User: The target is RNA 2',3'-cyclic phosphodiesterase from Jannaschia: MRAFVGLPLPEPWIDPLLRAQSRLPGGRPVPEDDLHLTLAFLDDQTEDKLEALHDLLDARRDRAAVLEPLAFAVFGAGRARLVALDLRATPDLSALRDGVRNAVRRAGIDLPRERFRPHVTLLRYPASAPPEGDRLMRALTGLGAPAITPAPAPAVAMWTSRLTPSGPIYDQVATYPLVAA

The starting minibinder is: PTREDLEQVIAEQVEIGGEDAVEALDDLVMSWTVGDLELMYSLVEQAYEENEEEAPHWMAVVREALEAR

Modelled complex:
Amino acid sequence: MRAFVGLPLPEPWIDPLLRAQSRLPGGRPVPEDDLHLTLAFLDDQTEDKLEALHDLLDARRDRAAVLEPLAFAVFGAGRARLVALDLRATPDLSALRDGVRNAVRRAGIDLPRERFRPHVTLLRYPASAPPEGDRLMRALTGLGAPAITPAPAPAVAMWTSRLTPSGPIYDQVATYPLVAA
Amino acid sequence: PTREDLEQVIAEQVEIGGEDAVEALDDLVMSWTVGDLELMYSLVEQAYEENEEEAPHWMAVVREALEAR
């Protein structure tokens, strides 16, 4: 079962991000309910390990990190693969990520070392679609800086996903409260 | 894709990370030949071995695509 642990978005971010998606050409917009920031990708895991992780996460009382938008960014040097909202890797957000990843390892789940580049994926561009080229970059320039105010993360959540011919389907299977900053 | 194209994909996968990297690569491998997949697997393995790092989760996408063929 493919799973990840991440942050759902602050409610005030939703409408601005949906508007940003609508102003960008092509691609597949991430549905509103699937918008998130990933802290740990677990890959395929057994139910036993996910239940152990659930117990560990449910026992935590981490502080809500304030999420700070930086810019819209394109990932993929040769052709755009996705568009995301980049966030600042603040000490509080990095600490929250480290705590979650520690709980994952305590559940017996291996995590490779990964750079932390916090981001919210907004659109994905499948290889079967024509390259967007300069259209996308001009649209990004027209958007300018994100009009999104920093806000505390509302919770930690565990998600499961499965790939379908239409793309991934995500299910949020648990949420864990954070302590107000 | 050429060898240089695959090396660029690796750099992008490192930049993307997480579930996004897995999903982006799932899409890409659909258009690759067995030879492309074998070269990709070799390049990733070499890069992580040379840096003494753990293999990334998205490397499994390449392995599974090879096994399916």

All structures and binding outcomes here are computed rather than measured.

Describe the change in predicted affinity from the binder swaps p.Glu19Asp + p.Glu23Arg.

Advisor: Predicted affinity falls, so the starting design remains the parent, the best design so far. Its Glu19 hydrogen-bonds to target His36 and Thr38, and its Glu23 forms a salt bridge with target Arg124. The shorter aspartate may not reach, and arginine may repel Arg124, but the mutant has no reliable placement to confirm either.

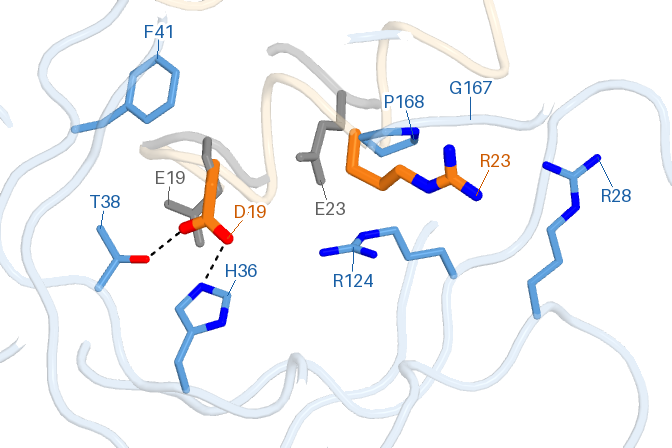
Binder p.Glu19Asp + p.Glu23Arg near target His36, Thr38 and Arg124, with old side chains gray, new ones orange and target residues blue. Each close-up shows one of several predicted models, with close polar atoms joined by dashes; the text counts only contacts that most of the models share.

User: Does p.Asp20Asn + p.Leu28Phe reduce binding?

Advisor: Yes, predicted binding drops sharply, and the parent stays. Binder Asp20 hydrogen-bonds to target His119 and Thr121 and pairs with Arg124, while binder Leu28 rests against target Arg81. Neutral asparagine would forfeit the salt bridge, though the new contacts are uncertain and phenylalanine may share the blame.

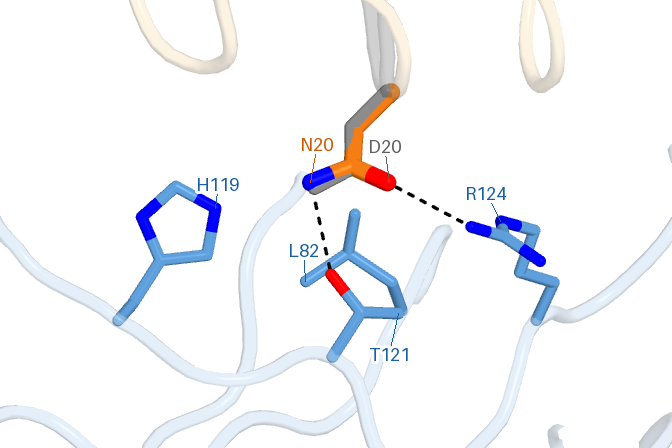
Binder p.Asp20Asn among target Leu82, His119, Thr121 and Arg124.

User: Does p.Glu19Leu + p.Leu28Lys improve binding?

Advisor: No, modelled binding is far worse, so neither is kept. Leucine cannot hydrogen-bond to target His36 and Thr38, and lysine would bring positive charge beside target Arg81. With no dependable pose, their effects cannot be separated.

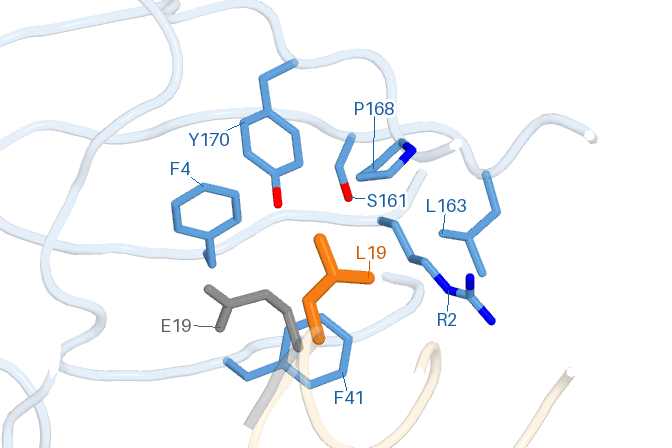
Binder p.Glu19Leu near target Phe4, Phe41 and Tyr170.

User: State whether p.Glu12Trp + p.Glu15Pro is favourable or unfavourable.

Advisor: Unfavourable in the prediction, so the parent stands. Its Glu12 hydrogen-bonds to the target backbone at Ala77 and Gly78, and its Glu15 pairs with target Arg117. The mutant's position is unresolved, but both acids are gone and proline may disrupt the first helix.

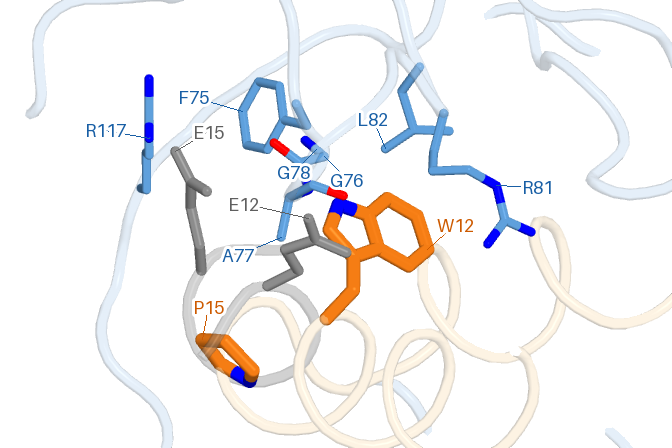
Binder p.Glu12Trp + p.Glu15Pro near target Ala77, Gly78 and Arg117.

User: How does predicted affinity change with p.Asp20Tyr + p.Asp26Val + p.Glu54Tyr?

Advisor: Predicted affinity falls, and the mutant is dropped. The binder's two aspartates form salt bridges with target Arg124 and Arg2, and its Glu54 lies against target Pro112. Uncharged replacements cannot make those bridges, a plausible cost, although where they settle is unclear.

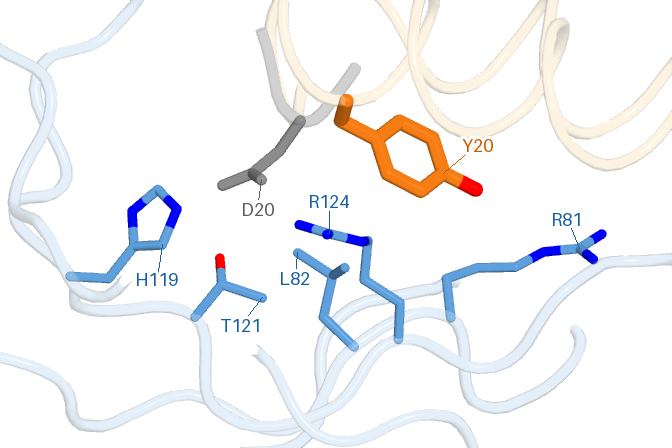
Binder p.Asp20Tyr beside target His119, Thr121 and Arg124.

User: Does p.Gln8Met + p.Ile16Thr + p.Glu54Asp reduce binding?

Advisor: Yes, it reduces predicted binding, leaving the parent unchanged. The original side chains touch target Ala77, Phe75 and Pro112, respectively. Smaller, more polar threonine may cover Phe75 less well, but no trustworthy pose singles it out.

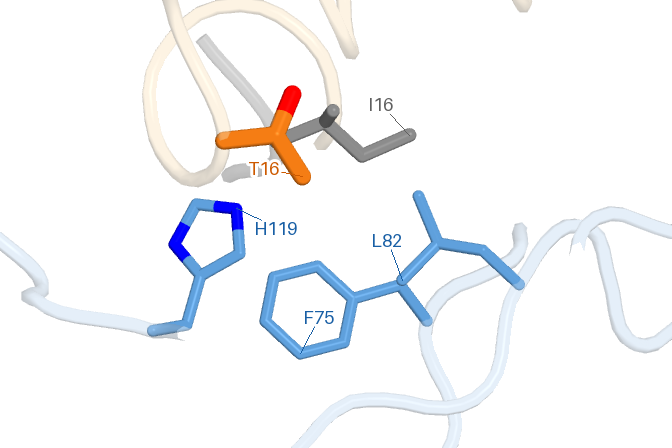
Binder p.Ile16Thr near target Phe75, Leu82 and His119.

User: Does p.Gly18Ile + p.Ala60His improve binding?

Advisor: No, computed binding worsens, and both are discarded. Binder Gly18 only grazes target Phe41 and Glu114, and binder Ala60 has no lasting partner. These contacts explain little, and the new ones are unknown; branched isoleucine might strain the binder's loop.

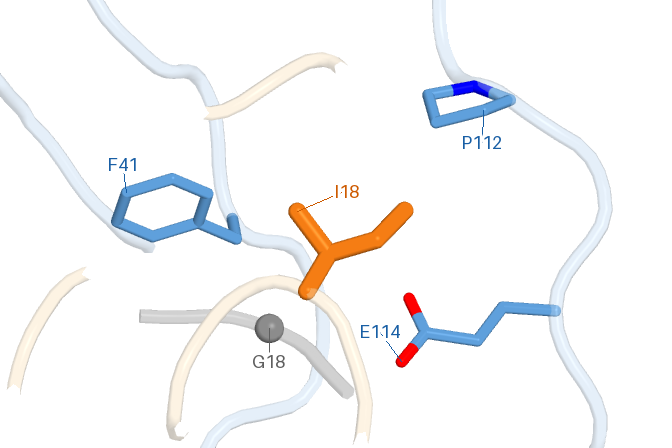
Binder p.Gly18Ile near target Phe41, Pro112 and Glu114.

User: Is p.Glu19Asp + p.Leu28Phe favourable or unfavourable?

Advisor: Unfavourable, as modelled, so the parent stays. Aspartate may fall short of glutamate's target partners, including His36 and Phe41, and phenylalanine may fit target Arg81 less well than leucine. The mutant cannot be placed reliably, and neither swap has appeared alone.

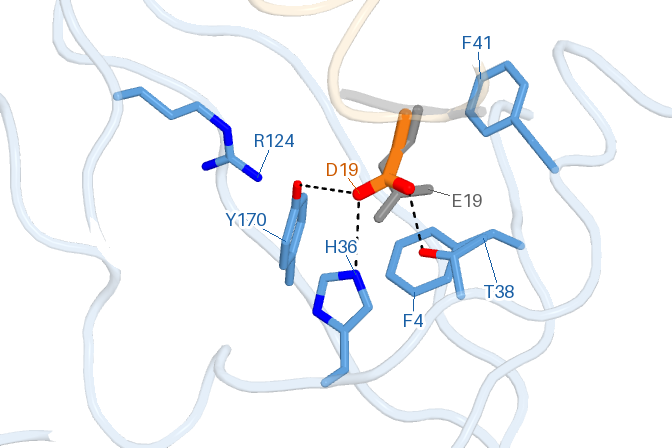
Binder p.Glu19Asp among target Phe4, His36, Thr38 and Phe41.

User: Describe the effect of p.Gln8Phe + p.His57Tyr on predicted affinity.

Advisor: Predicted affinity declines, and neither carries forward. Binder Gln8 touches target Ala77, while binder His57 nestles against target Phe41, Asp43 and Pro112, hydrogen-bonding to the Phe41 backbone. Larger aromatic side chains may crowd these spots, though their arrangement is uncertain.

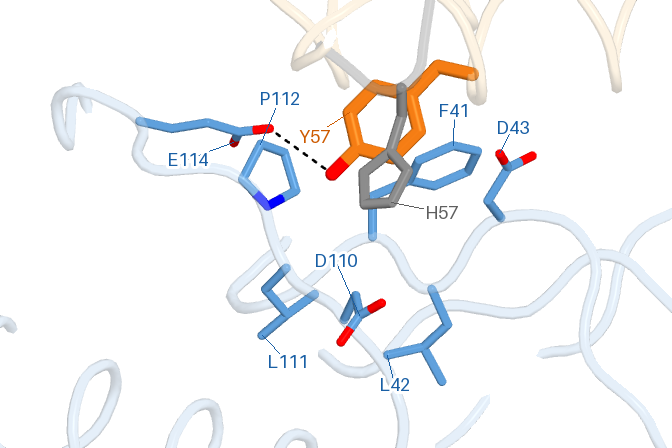
Binder p.His57Tyr beside target Phe41, Asp43 and Pro112.

User: Does p.Gln8Met + p.Glu15Asp + p.Val22Lys reduce binding?

Advisor: Yes, binding is expected to weaken, so the parent holds. Aspartate could stretch the salt bridge to target Arg117, and lysine puts a charge where valine makes hydrophobic contact with target Phe41. Both are inferences from the parent, as the mutant has no convincing pose.

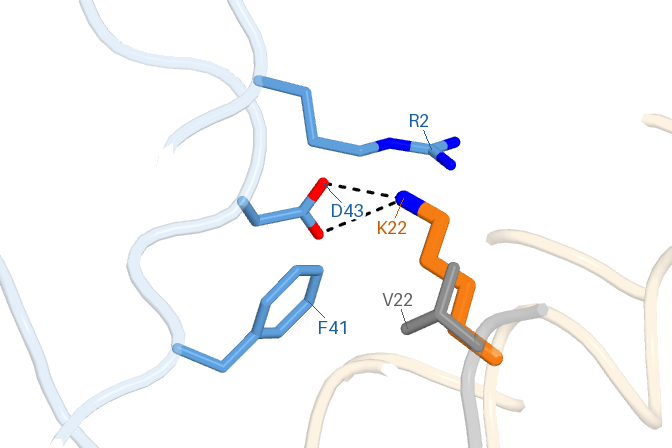
Binder p.Val22Lys near target Arg2, Phe41 and Asp43.

User: Does p.Asp27Ile + p.Glu53Gln improve binding?

Advisor: No, predicted binding is worse, and the mutant is set aside. Binder Asp27 hydrogen-bonds to the backbone of target Ala127, and binder Glu53 pairs with target Arg113. The new contacts are unresolved, but isoleucine cannot make that hydrogen bond and glutamine lacks the charge.

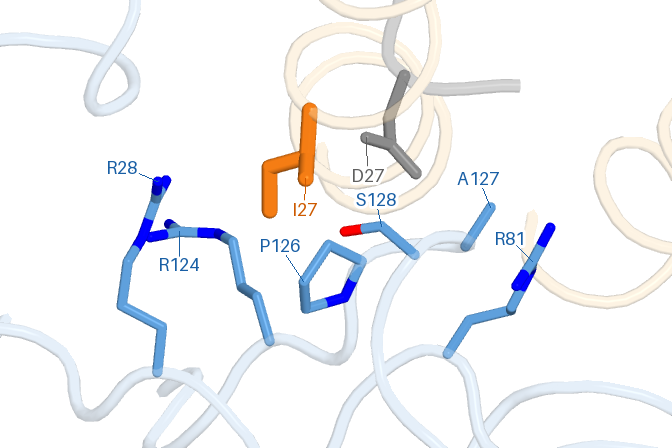
Binder p.Asp27Ile near target Pro126 and Ala127.

User: State whether p.Asp26Pro + p.Leu28Arg + p.Ala55Gly is favourable or unfavourable.

Advisor: Unfavourable by prediction, so none is kept. Proline removes the salt bridge to target Arg2, and arginine may repel target Arg81. Binder Ala55 only brushes target Pro112, but glycine, like proline, can destabilise a helix. No firm pose distinguishes these possibilities.

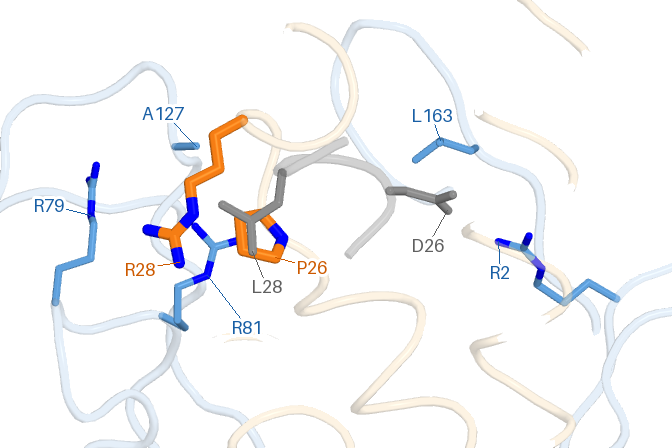
Binder p.Asp26Pro + p.Leu28Arg, laid onto the parent's pose, near target Arg2, Arg81 and Leu163.

User: What happens to predicted affinity with p.Ala24Met + p.Glu54Gln?

Advisor: Predicted affinity rises, and this mutant becomes the parent. Binder Met24 packs against target Arg81, where alanine offers a backbone hydrogen bond. Binder Gln54 only skims target Pro112 and Arg113, whereas glutamate rests on Pro112. Methionine's larger surface may help, but neither swap is isolated.

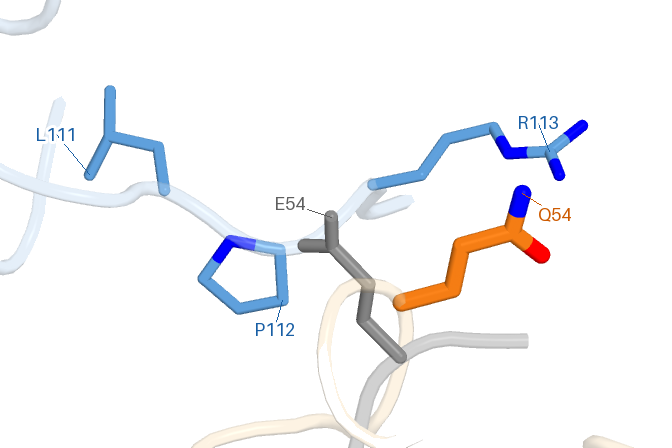
Binder p.Glu54Gln near target Leu111, Pro112 and Arg113.

User: Does p.Glu49Arg + p.Asn51Gly + p.Ala60Lys reduce binding?

Advisor: No, it greatly increases predicted binding, and all three join the parent. Unlike alanine, binder Lys60 reaches target Asp44 and forms a salt bridge. Binder positions 49 and 51 have no stable target contact before or after, but could act indirectly.

Elsewhere, binder Glu12 and Ile16 gain contact with target Arg81 as binder Leu28 loses it. Binder Gln8 leaves target Ala77, and binder His57 loses its hydrogen bond to target Phe41. The new bridge is the most direct explanation, though it cannot take sole credit.

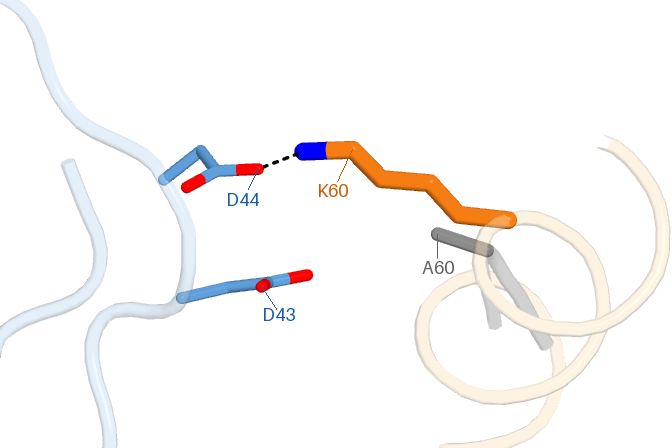
Binder p.Ala60Lys near target Asp43 and Asp44, with the old binder laid onto the new pose.

User: Does p.Glu19Leu + p.Gln54Lys improve binding?

Advisor: No, modelled binding worsens, so the parent stays. Binder Leu19 keeps contact with target Phe4 and Phe41 but gives up the hydrogen bonds to His36 and Thr38. In this parent, Gln54 lies against target Pro112 and Glu114; lysine keeps only Glu114, without a salt bridge.

The backbone of binder Gly18 gains a hydrogen bond to target Glu114. However, binder Asp20 loses its bridge to target Arg124, and binder Ile16 and His57 part from target Arg81 and Phe41, respectively. The losses apparently outweigh the gains.

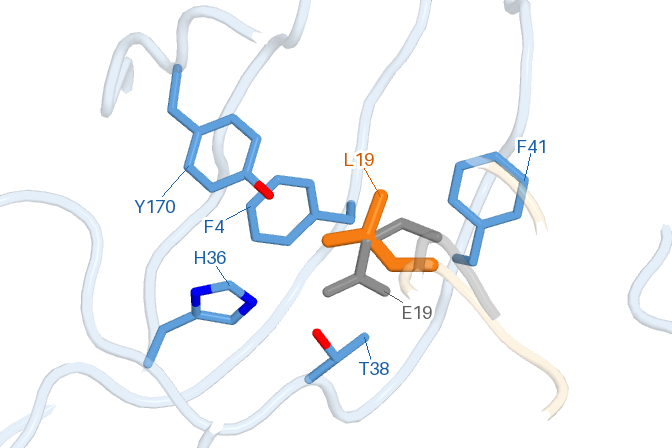
Binder p.Glu19Leu among target Phe4, His36, Thr38 and Phe41.

User: Is p.Glu19Leu + p.Gln54Arg favourable or unfavourable?

Advisor: Favourable in the prediction, making this the new parent. Binder Leu19 makes the same trade as before, Gly18 again gains its hydrogen bond, and Asp20 again loses its bridge. Binder Arg54, however, keeps both target Pro112 and Glu114 and adds a salt bridge to Glu114. Binder His57 gains target Pro112 but loses a hydrogen bond to Asp43.

Only position 54 differs from the previous mutant, so arginine accounts for the advantage over it. Charge alone seems insufficient; arginine's reach and flat guanidinium group probably suit this target loop. Whether leucine itself helps remains unknown.

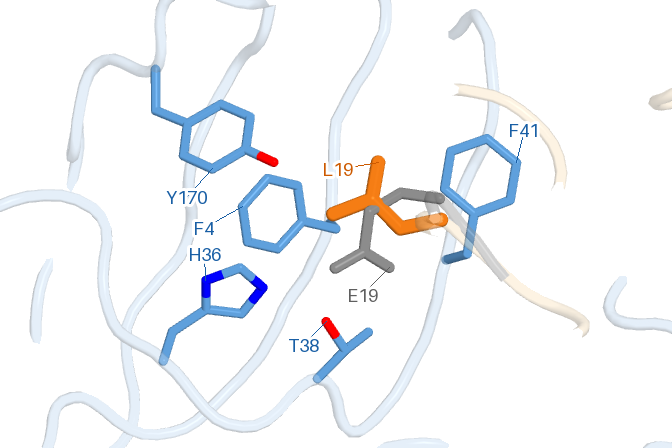
Binder p.Glu19Leu beside target Phe4, Phe41 and Tyr170.

User: Describe the change in predicted affinity from p.Leu19Ser + p.Asp20Lys.

Advisor: Predicted affinity falls steeply, and both are rejected. Serine offers little surface to target Phe4 and Phe41. Lysine replaces the acid bonded to target His119 and Thr121 with a positive charge near Arg124. Either could be costly, but the mutant's placement is too uncertain to tell.

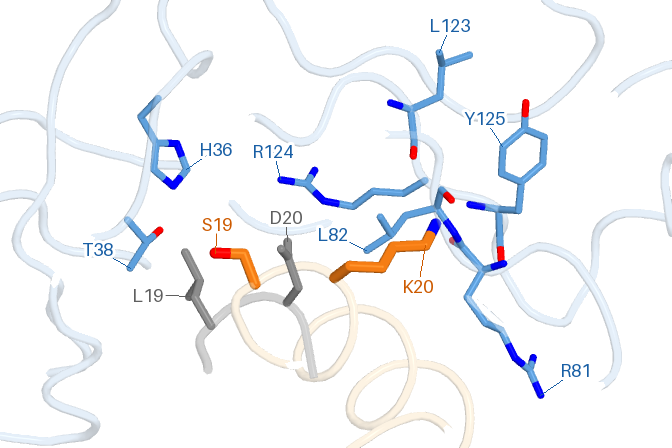
Binder p.Leu19Ser + p.Asp20Lys, laid onto the parent's pose, near target His36, Thr38, Leu82 and Arg124.

User: Does p.Glu12Trp + p.Val22Gln reduce binding?

Advisor: Yes, it greatly reduces predicted binding, so the parent stands. Binder Trp12 lies against target Phe75 and Arg81 but lacks glutamate's bridge to Arg81 and its hydrogen bonds to the Ala77 and Gly78 backbone. Binder Gln22 keeps target Phe41 and adds Arg2. Binder Glu15 gains a bridge to target Arg117, while binder Glu53 loses its bridge to target Arg113. The new contacts apparently cannot replace the lost polar anchors.

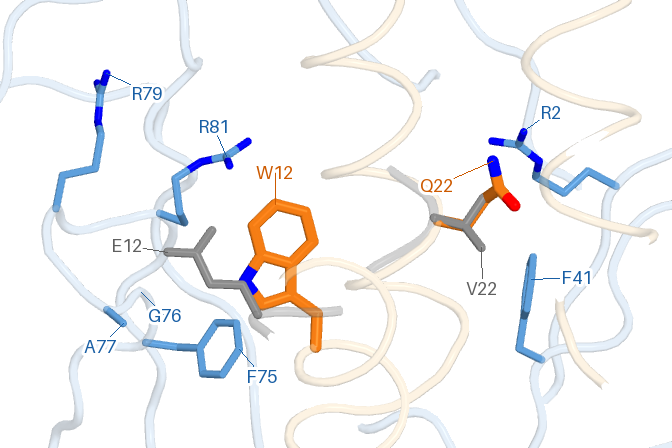
Binder p.Glu12Trp + p.Val22Gln near target Arg2, Phe41, Phe75 and Arg81.

User: Which design is best overall, and what does this target want?

Advisor: The best carries p.Glu19Leu + p.Ala24Met + p.Glu49Arg + p.Asn51Gly + p.Glu54Arg + p.Ala60Lys and is predicted to bind far better than the start.

Its sequence is: PTREDLEQVIAEQVEIGGLDAVEMLDDLVMSWTVGDLELMYSLVEQAYREGEERAPHWMKVVREALEAR

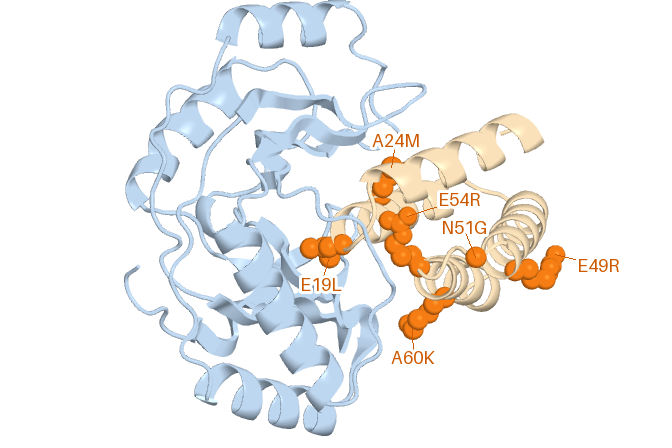
The whole final complex, with the target pale blue, the binder pale orange and side chains that differ from the start as orange spheres.

The predictions favour acids on the binder's first two helices: Glu12 for target Arg81 and the nearby loop backbone, Asp20 for target His119 and Thr121, Glu23 for target Arg124 and Tyr170, Asp26 for target Arg2, and Asp27 for the target's Ala127 backbone. Between them, the binder's hydrophobic Ile16, Leu19, Val22 and Met24 cover target Phe75, Phe4, Phe41 and Arg81, although glutamate also serves at binder position 19.

Further along the binder, they favour Glu53 opposite target Arg113, His57 against target Phe41 and Pro112, Arg54 rather than lysine for target Glu114, and Lys60 for target Asp44.

They disfavour removing or reversing those acids, proline within helices, and positive charge at binder position 28, near target Arg81. Since every mutant combines swaps, most of these single-position preferences remain inferences.